Target: the fibronectin type-III domain of human receptor-type tyrosine-protein phosphatase beta.

Target sequence: PSPVKDIGISTKANSLLISWSHGSGNVERYRLMLMDKGILVHGGVVDKHATSYAFHGLTPGYLYNLTVMTEAAGLQNYRWKLVRTA

Starting nanobody (VHH), numbered sequentially along the chain: QVQLQESGGGLVQAGGSLRLSCAASGRTDGLAQMAWFRQTPGKEREFVAAIFFNVGLTLYADSVKGRLTISRGNAKNTVSLQMNVLKPDDTAVYYCAASVLPDGPARIYWGQGTQVTVSS

Modelled complex:
Amino acid sequence: PSPVKDIGISTKANSLLISWSHGSGNVERYRLMLMDKGILVHGGVVDKHATSYAFHGLTPGYLYNLTVMTEAAGLQNYRWKLVRTA
Amino acid sequence: QVQLQESGGGLVQAGGSLRLSCAASGRTDGLAQMAWFRQTPGKEREFVAAIFFNVGLTLYADSVKGRLTISRGNAKNTVSLQMNVLKPDDTAVYYCAASVLPDGPARIYWGQGTQVTVSS
Repeated sequence: PSPVKDIGISTKANSLLISWSHGSGNVERYRLMLMDKGILVHGGVVDKHATSYAFHGLTPGYLYNLTVMTEAAGLQNYRWKLVRTA
Repeated sequence: QVQLQESGGGLVQAGGSLRLSCAASGRTDGLAQMAWFRQTPGKEREFVAAIFFNVGLTLYADSVKGRLTISRGNAKNTVSLQMNVLKPDDTAVYYCAASVLPDGPARIYWGQGTQVTVSS
């Protein structure tokens, strides 16, 4: 599967709303991950039709690595961004 | 609750090798990641390496790439850190960490740490 396209981020103090466009190729699911200095602190999985996901309960002012994984047939790809909460 | 047990630390001469191991036990449902951090006195804990259990992803700090390798151990919920070509700068307490995602935000657990000392 290809990575997602056009990751958009709407930022608040305690939450992030993530949006994306589907990439090319087959996708069975998306996996959303937030990491703080290497440690996985939030995550979620959504089905192949989803184009958004919301993280809640975040720490204000923190810099996170947001990684969006695409998974299909035992294969995976990903795209990531750094994002800071308000 | 999750308990983490590190092993394999010790004293080694520069250029030598050590293999650290960490086993997670207890409520391990939802275990998503295990990682190694290290800390020297007077500094914050520093990320070393991580491995994700549900995806084939490993991550490394730039300072250790090519010398340190994280892998899954033979036992369930176990990770190893192979440490090669060790330098005195690698001297630190090495902590195992685990991230568990059963409900809501992750729960983060830490081991007690194992001392690695690299002499010149």

Nothing here has been assayed: all structures and effects on binding are model predictions.

## Variant 1: Q33I+L57F

The starting nanobody is the first template. Its Gln33 (CDR1) hydrogen-bonds to the backbone of target Gly38 and Leu40 and lies against Ile39 and Leu40. Its Leu57 (CDR2) grazes target Met33 and Tyr78.

Q33I+L57F is a large predicted regression from the template. The model cannot place the binder reliably. Isoleucine lacks glutamine's hydrogen-bonding amide, a plausible cause, though this variant does not separate the edits.

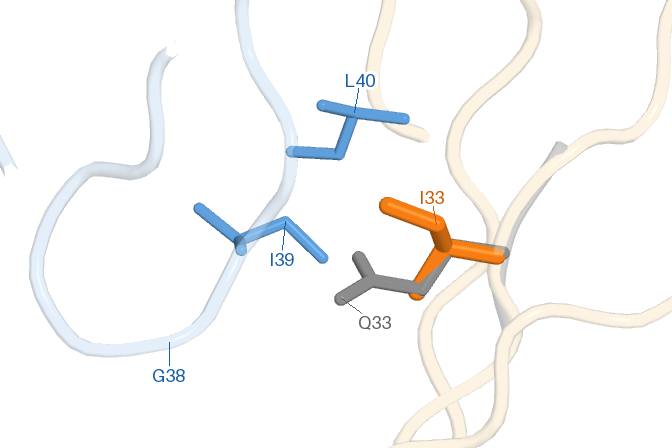
Q33I laid onto the template's pose, with the old side chain gray, the new one orange, and target Gly38, Ile39 and Leu40 blue. Each close-up shows one of several predicted models, with close polar atoms joined by dashes; the text follows the consensus of the predictions, so the two can differ.

## Variant 2: A32Y

Binder Ala32 (CDR1) only brushes target Leu40.

Per the model, A32Y probably impairs recognition of the target, and the edit is dropped. Tyr32 hydrogen-bonds to target Arg31 and contacts Met33 and Leu40, while the backbone of binder Val55 gains a bond to target Gln76. These added contacts do not explain the loss.

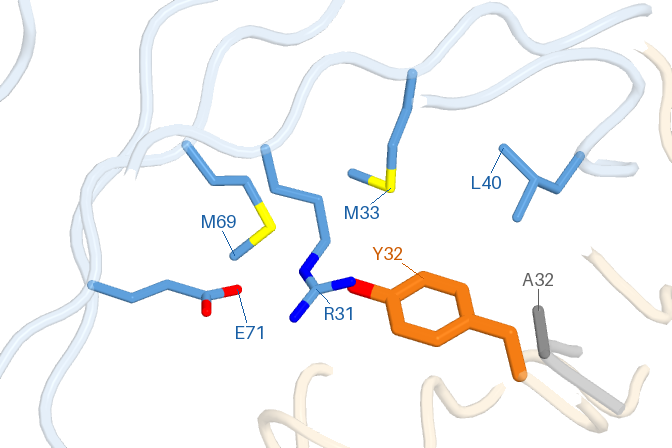
A32Y beside target Arg31, Met33 and Leu40.

## Variant 3: Q33I+S99G

Binder Gln33 and Ser99 (CDR3) both touch target Leu40 and hydrogen-bond to its backbone. Gln33 also bonds to target Gly38.

With Q33I+S99G, the predicted interaction is severely undermined, and the template stands. No dependable binding mode emerges, possibly because neither new residue can make side-chain hydrogen bonds.

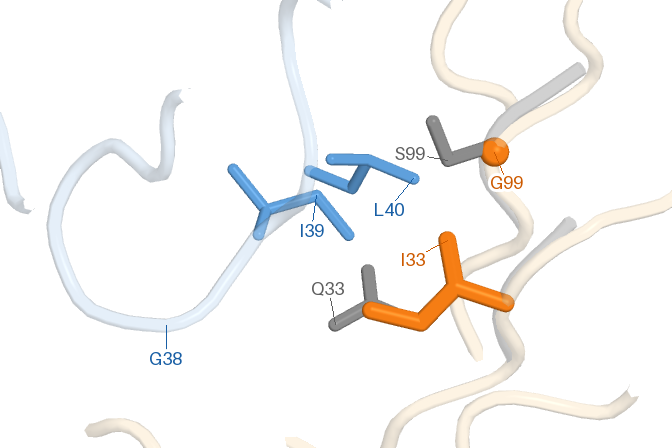
Q33I+S99G overlaid on the template's pose, with target Gly38, Ile39 and Leu40.

## Variant 4: G56P

Binder Gly56 (CDR2) makes marginal contact with target Gln76.

The model flags G56P as a possible affinity gain, and this variant becomes the template. Pro56 rests against target Gln76. Its ring probably supplies surface that glycine lacks and may also stiffen the loop.

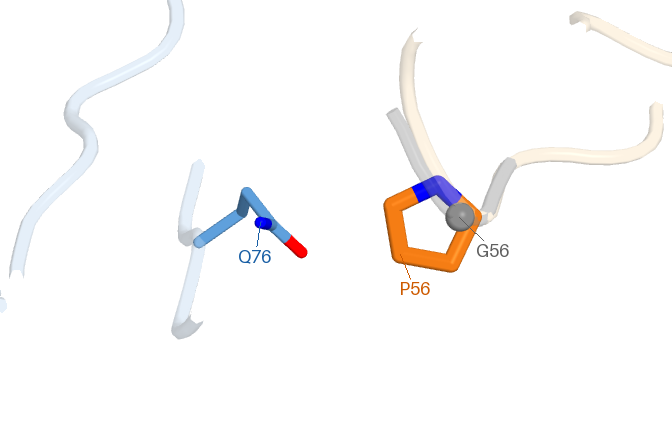
G56P next to target Gln76.

## Variant 5: Q33L

This edit replaces only binder Gln33, the hydrogen-bond partner of the target backbone at Gly38 and Leu40.

Its predicted effect is a far looser hold on the target, so it is discarded. The binder has no trustworthy placement. Leucine is similar in size but nonpolar, which suggests that the amide matters and that its loss also hurts the Q33I variants.

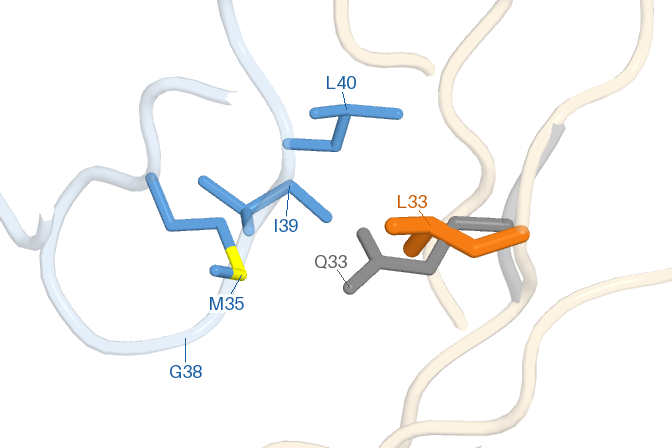
Q33L superimposed on the template's pose, near target Met35, Gly38, Ile39 and Leu40.

## Variant 6: A32P+S99I+L101W

Binder Ala32 skims target Leu40, and binder Ser99 bonds to that residue's backbone. Leu101 (CDR3) covers target Leu40, His42 and Gly43.

For this variant, predicted affinity falls far below that of the template, which stays. The pose is too uncertain to read contacts from. Bulkier residues may crowd target Leu40, or proline may distort CDR1.

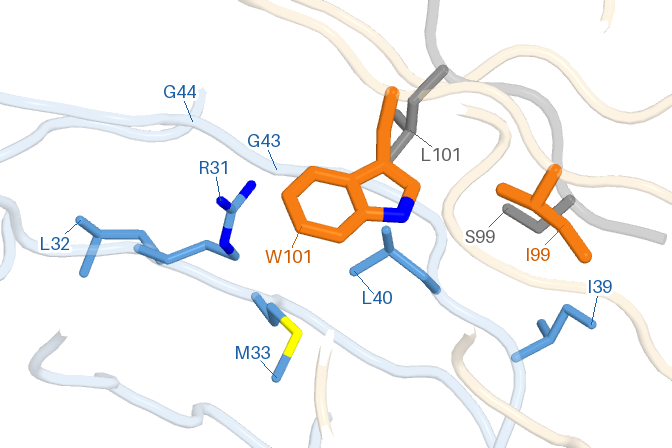
L101W and S99I among target Arg31, Met33, Leu40 and Gly43.

## Variant 7: F52L+L101Y

Binder Phe52 (CDR2) sits on a hydrophobic patch of target Met33, Met35 and Leu40. Binder Leu101 meets target Leu40, His42 and Gly43.

F52L+L101Y registers as a large computed regression and is not kept. Leu52 retains only target Met33, Tyr101 trades target His42 and Gly43 for Arg31, and binder Gly104 gains a backbone bond to target Gly43. Poorer coverage of the patch may be responsible, although either edit could contribute.

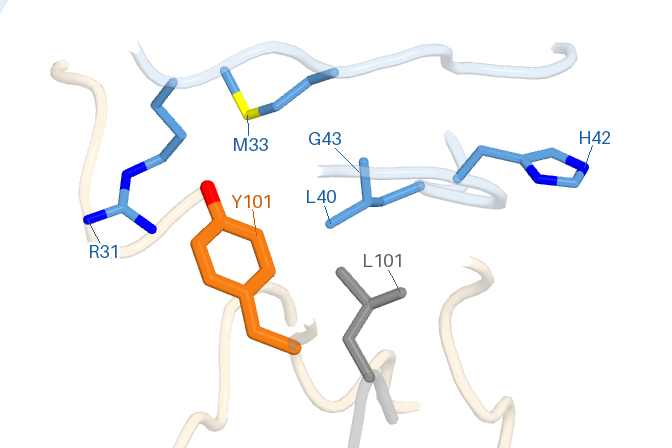
L101Y with target Arg31, Leu40, His42 and Gly43.

## Variant 8: Q33I+L57N+L101F

In the template, Gln33 bonds to target Gly38 and Leu40, Leu57 leans on target Tyr78, and Leu101 contacts target Leu40, His42 and Gly43.

Per the model, these edits probably impair recognition severely, so none is carried forward. No clear pose results. Losing Gln33 may be enough to account for that.

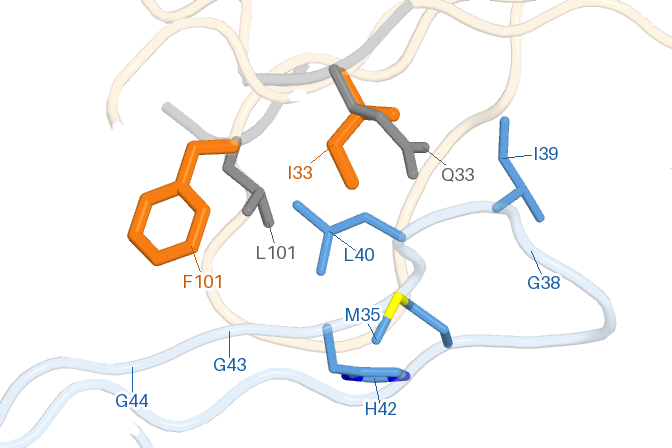
L101F and Q33I laid onto the template's pose, with target Gly38, Leu40 and His42.

## Variant 9: L57F+P105R

Binder Leu57 touches target Tyr78, and Pro105 (CDR3) touches target His42.

With L57F+P105R, the predicted interaction is reinforced, and both edits enter the template. Phe57 spans target Met33, Met69 and Tyr78, while Arg105 stays against target His42. The backbones of binder Pro56 and Gly104 gain hydrogen bonds to target Gln76 and Gly43, respectively. An aromatic ring plausibly suits this methionine-rich surface, but its contribution is not isolated.

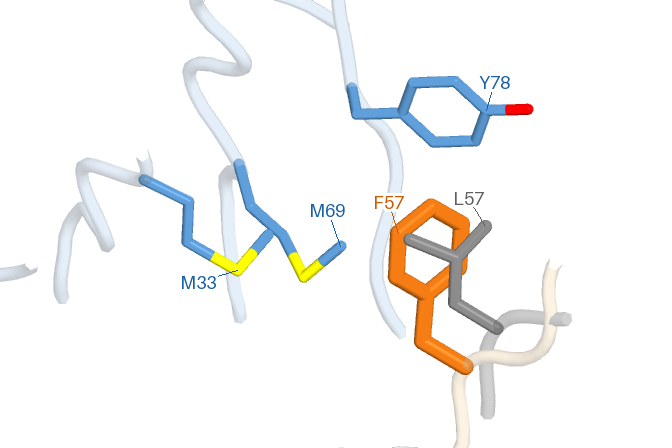
L57F with target Met33, Met69 and Tyr78.

## Variant 10: A35F+V55Q

Binder Ala35 (CDR1) scarcely reaches target Ile39, while Val55 (CDR2) nestles against target Met69 and Gln76.

The model flags a possible large affinity loss, and the template is unchanged. Phe35 contacts target Ile39, and Gln55 contacts target Met33 and Met69. Despite some new contacts elsewhere, binder Phe57 loses target Met33 and Tyr78, and binder Pro56 loses its hydrogen bond. The longer glutamine may displace Phe57, or Phe35 may shift the fit.

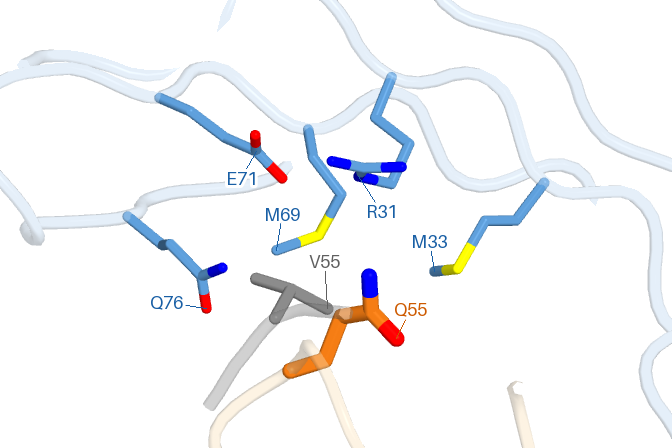
V55Q near target Met33, Met69 and Gln76.

## Variant 11: N54D+P56R

Binder Asn54 (CDR2) grazes target Arg31. Binder Pro56 rests on target Gln76 and bonds to it through its own backbone.

The modelled hold is neither tighter nor looser, so the template stays. Asp54's backbone bonds to target Arg31, while Arg56 keeps the bond to target Gln76 but loses the packing. Gain and loss may cancel.

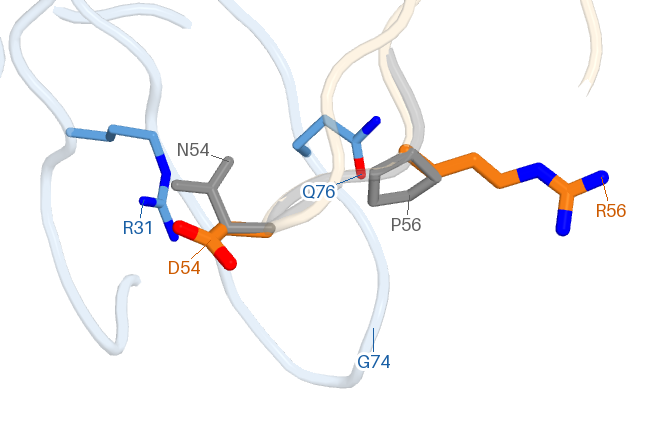
N54D+P56R with target Arg31, Gly74 and Gln76.

## Variant 12: V55I

Binder Val55 contacts target Met69 and Gln76, and isoleucine lengthens it by one carbon.

For the V55I variant, predicted affinity stays about level, and valine is retained. Ile55 keeps target Met69 and exchanges Gln76 for Arg31, apparently an even trade.

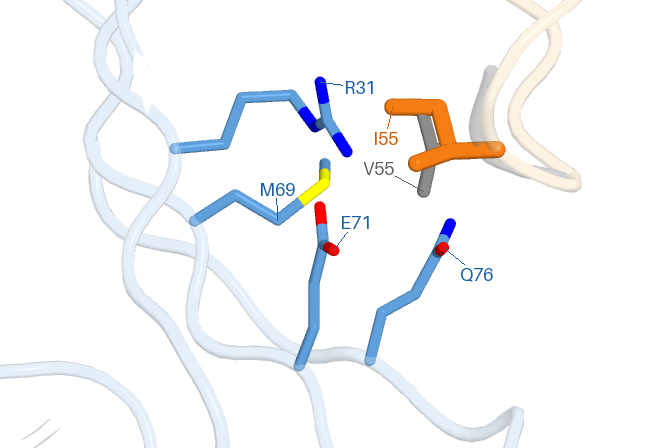
V55I among target Arg31, Met69, Glu71 and Gln76.

## Variant 13: F52R+F57M+I108P

Binder Phe52 covers target Met33, Met35 and Leu40, and binder Phe57 covers target Met33, Met69 and Tyr78. Ile108 (CDR3) lies against target Ile39.

The combination is a major predicted regression and is set aside. The model settles on no reliable complex. Charge on a hydrophobic patch, lost aromatic rings and a proline in CDR3 are all possible causes.

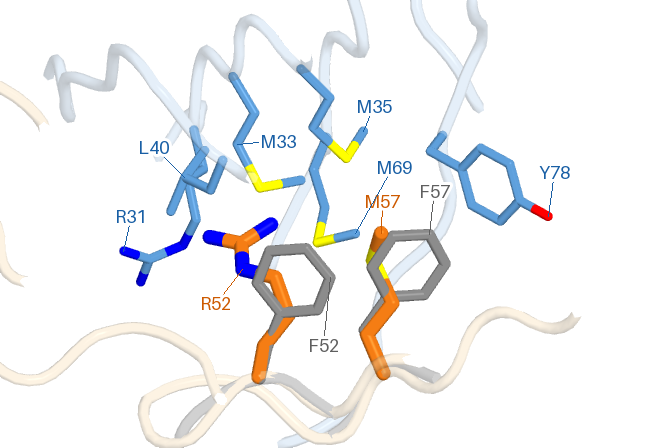
F52R and F57M overlaid on the template's pose, with target Met33, Met35, Met69 and Tyr78.

## Variant 14: A32I+S99M+L101T

Binder Ala32 lightly touches target Leu40, whose backbone bonds to binder Ser99. In this template, Leu101 contacts target His42 and Gly43.

Per the model, recognition is probably much impaired, and the template stands. The binder's position is uncertain. As in variant 6, larger residues at binder positions 32 and 99 may not fit around target Leu40.

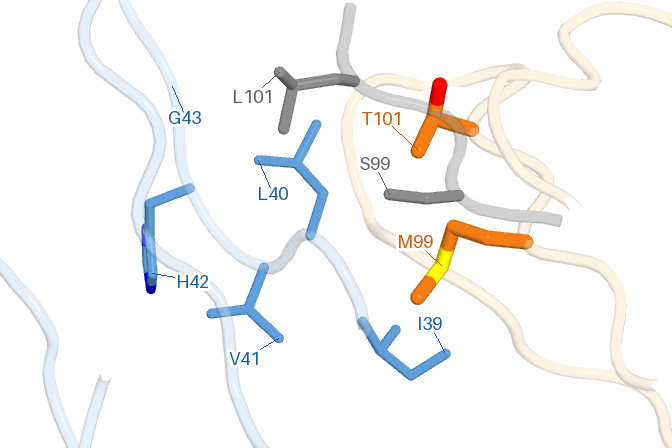
S99M and L101T along target Ile39 to Gly43.

## Variant 15: V55N+G104S+I108Y

Binder Val55 meets target Met69 and Gln76. In CDR3, Gly104 pairs backbone to backbone with target Gly43, and Ile108 touches target Ile39.

These edits greatly undermine the predicted interaction and are dropped. With no credible pose, the cause is unclear. Serine may disturb a turn that suits glycine, and the other edits each replace an aliphatic contact.

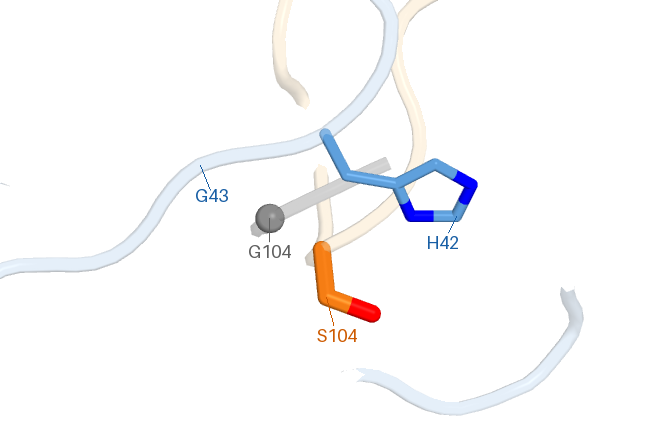
G104S superimposed on the template's pose, beside target His42 and Gly43.

## Variant 16: F52W+N54E+P102R

Binder Phe52 lies on target Met33, Met35 and Leu40, and binder Asn54 just reaches target Arg31. Pro102 (CDR3) has no consistent target contact.

The model flags a possible affinity gain, and all three edits join the template. Trp52 covers target Met33 and Met35, Glu54 forms a salt bridge with target Arg31, and binder Val55 picks up target Glu71. Arg102 finds no lasting partner. The charge pair and broader ring are plausible contributors, though neither is tested alone.

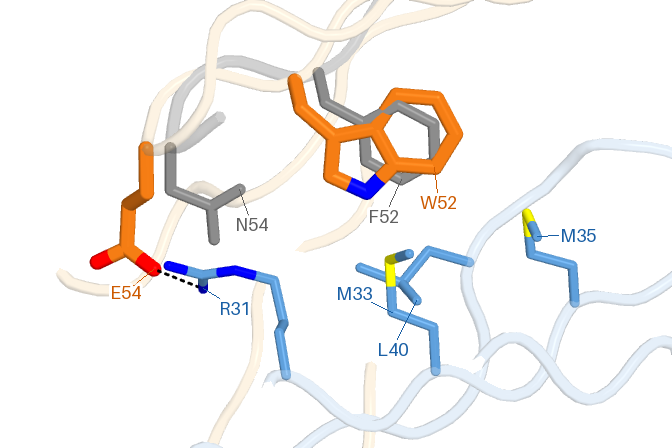
F52W and N54E with target Arg31, Met33, Met35 and Leu40.

## Variant 17: S99A+R107D

Binder Ser99 touches target Leu40 and bonds to its backbone. Arg107 (CDR3) makes no persistent contact.

The predicted hold on the target is essentially unchanged, and the template is kept. Ala99 still touches target Leu40 without the hydrogen bond, and Asp107 remains unengaged. The serine hydroxyl therefore looks dispensable.

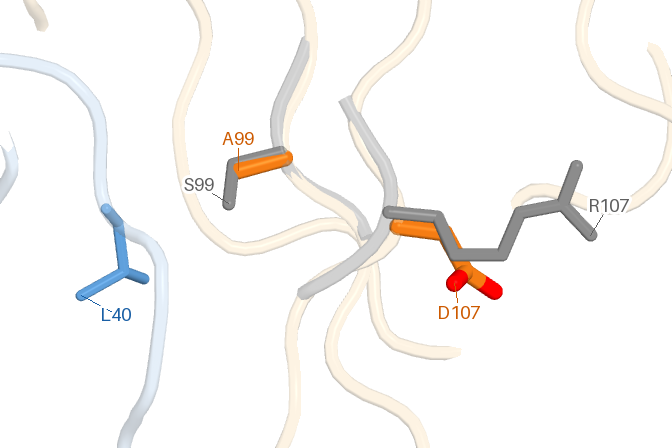
S99A+R107D with target Leu40.

## What the predictions favor

The best design is variant 16, which carries F52W+N54E+G56P+L57F+P102R+P105R. It is predicted to bind far better than the starting nanobody, with a confidently modelled interface.

Final sequence: QVQLQESGGGLVQAGGSLRLSCAASGRTDGLAQMAWFRQTPGKEREFVAAIWFEVPFTLYADSVKGRLTISRGNAKNTVSLQMNVLKPDDTAVYYCAASVLRDGRARIYWGQGTQVTVSS

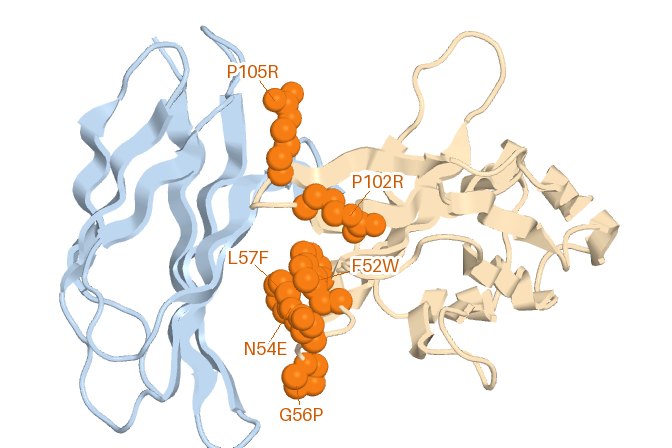
The whole final complex, with the target pale blue, the binder pale orange and side chains that differ from the start as orange spheres.

The predictions favor a binder that engages the target backbone from Gly38 to Gly43, through the amide of binder Gln33 and the backbones of Gly104 and Ala106. Binder Phe37, Phe47, Leu101 and Ile108 add hydrophobic contact along that stretch, and a small residue, serine or alanine, suits position 99.

In CDR2, they favor aromatic rings at 52 and 57 over target Met33, Met35, Met69 and Tyr78, glutamate at 54 facing target Arg31, valine or isoleucine at 55, and proline at 56. Of the retained edits, only G56P is shown to help by itself.

On the binder, they argue most directly against an aliphatic residue at 33 and tyrosine at 32. Evidence from combined edits also discourages leucine or arginine at 52, polar residues at 55, bulk at 99, and replacing Leu101, Gly104 or Ile108.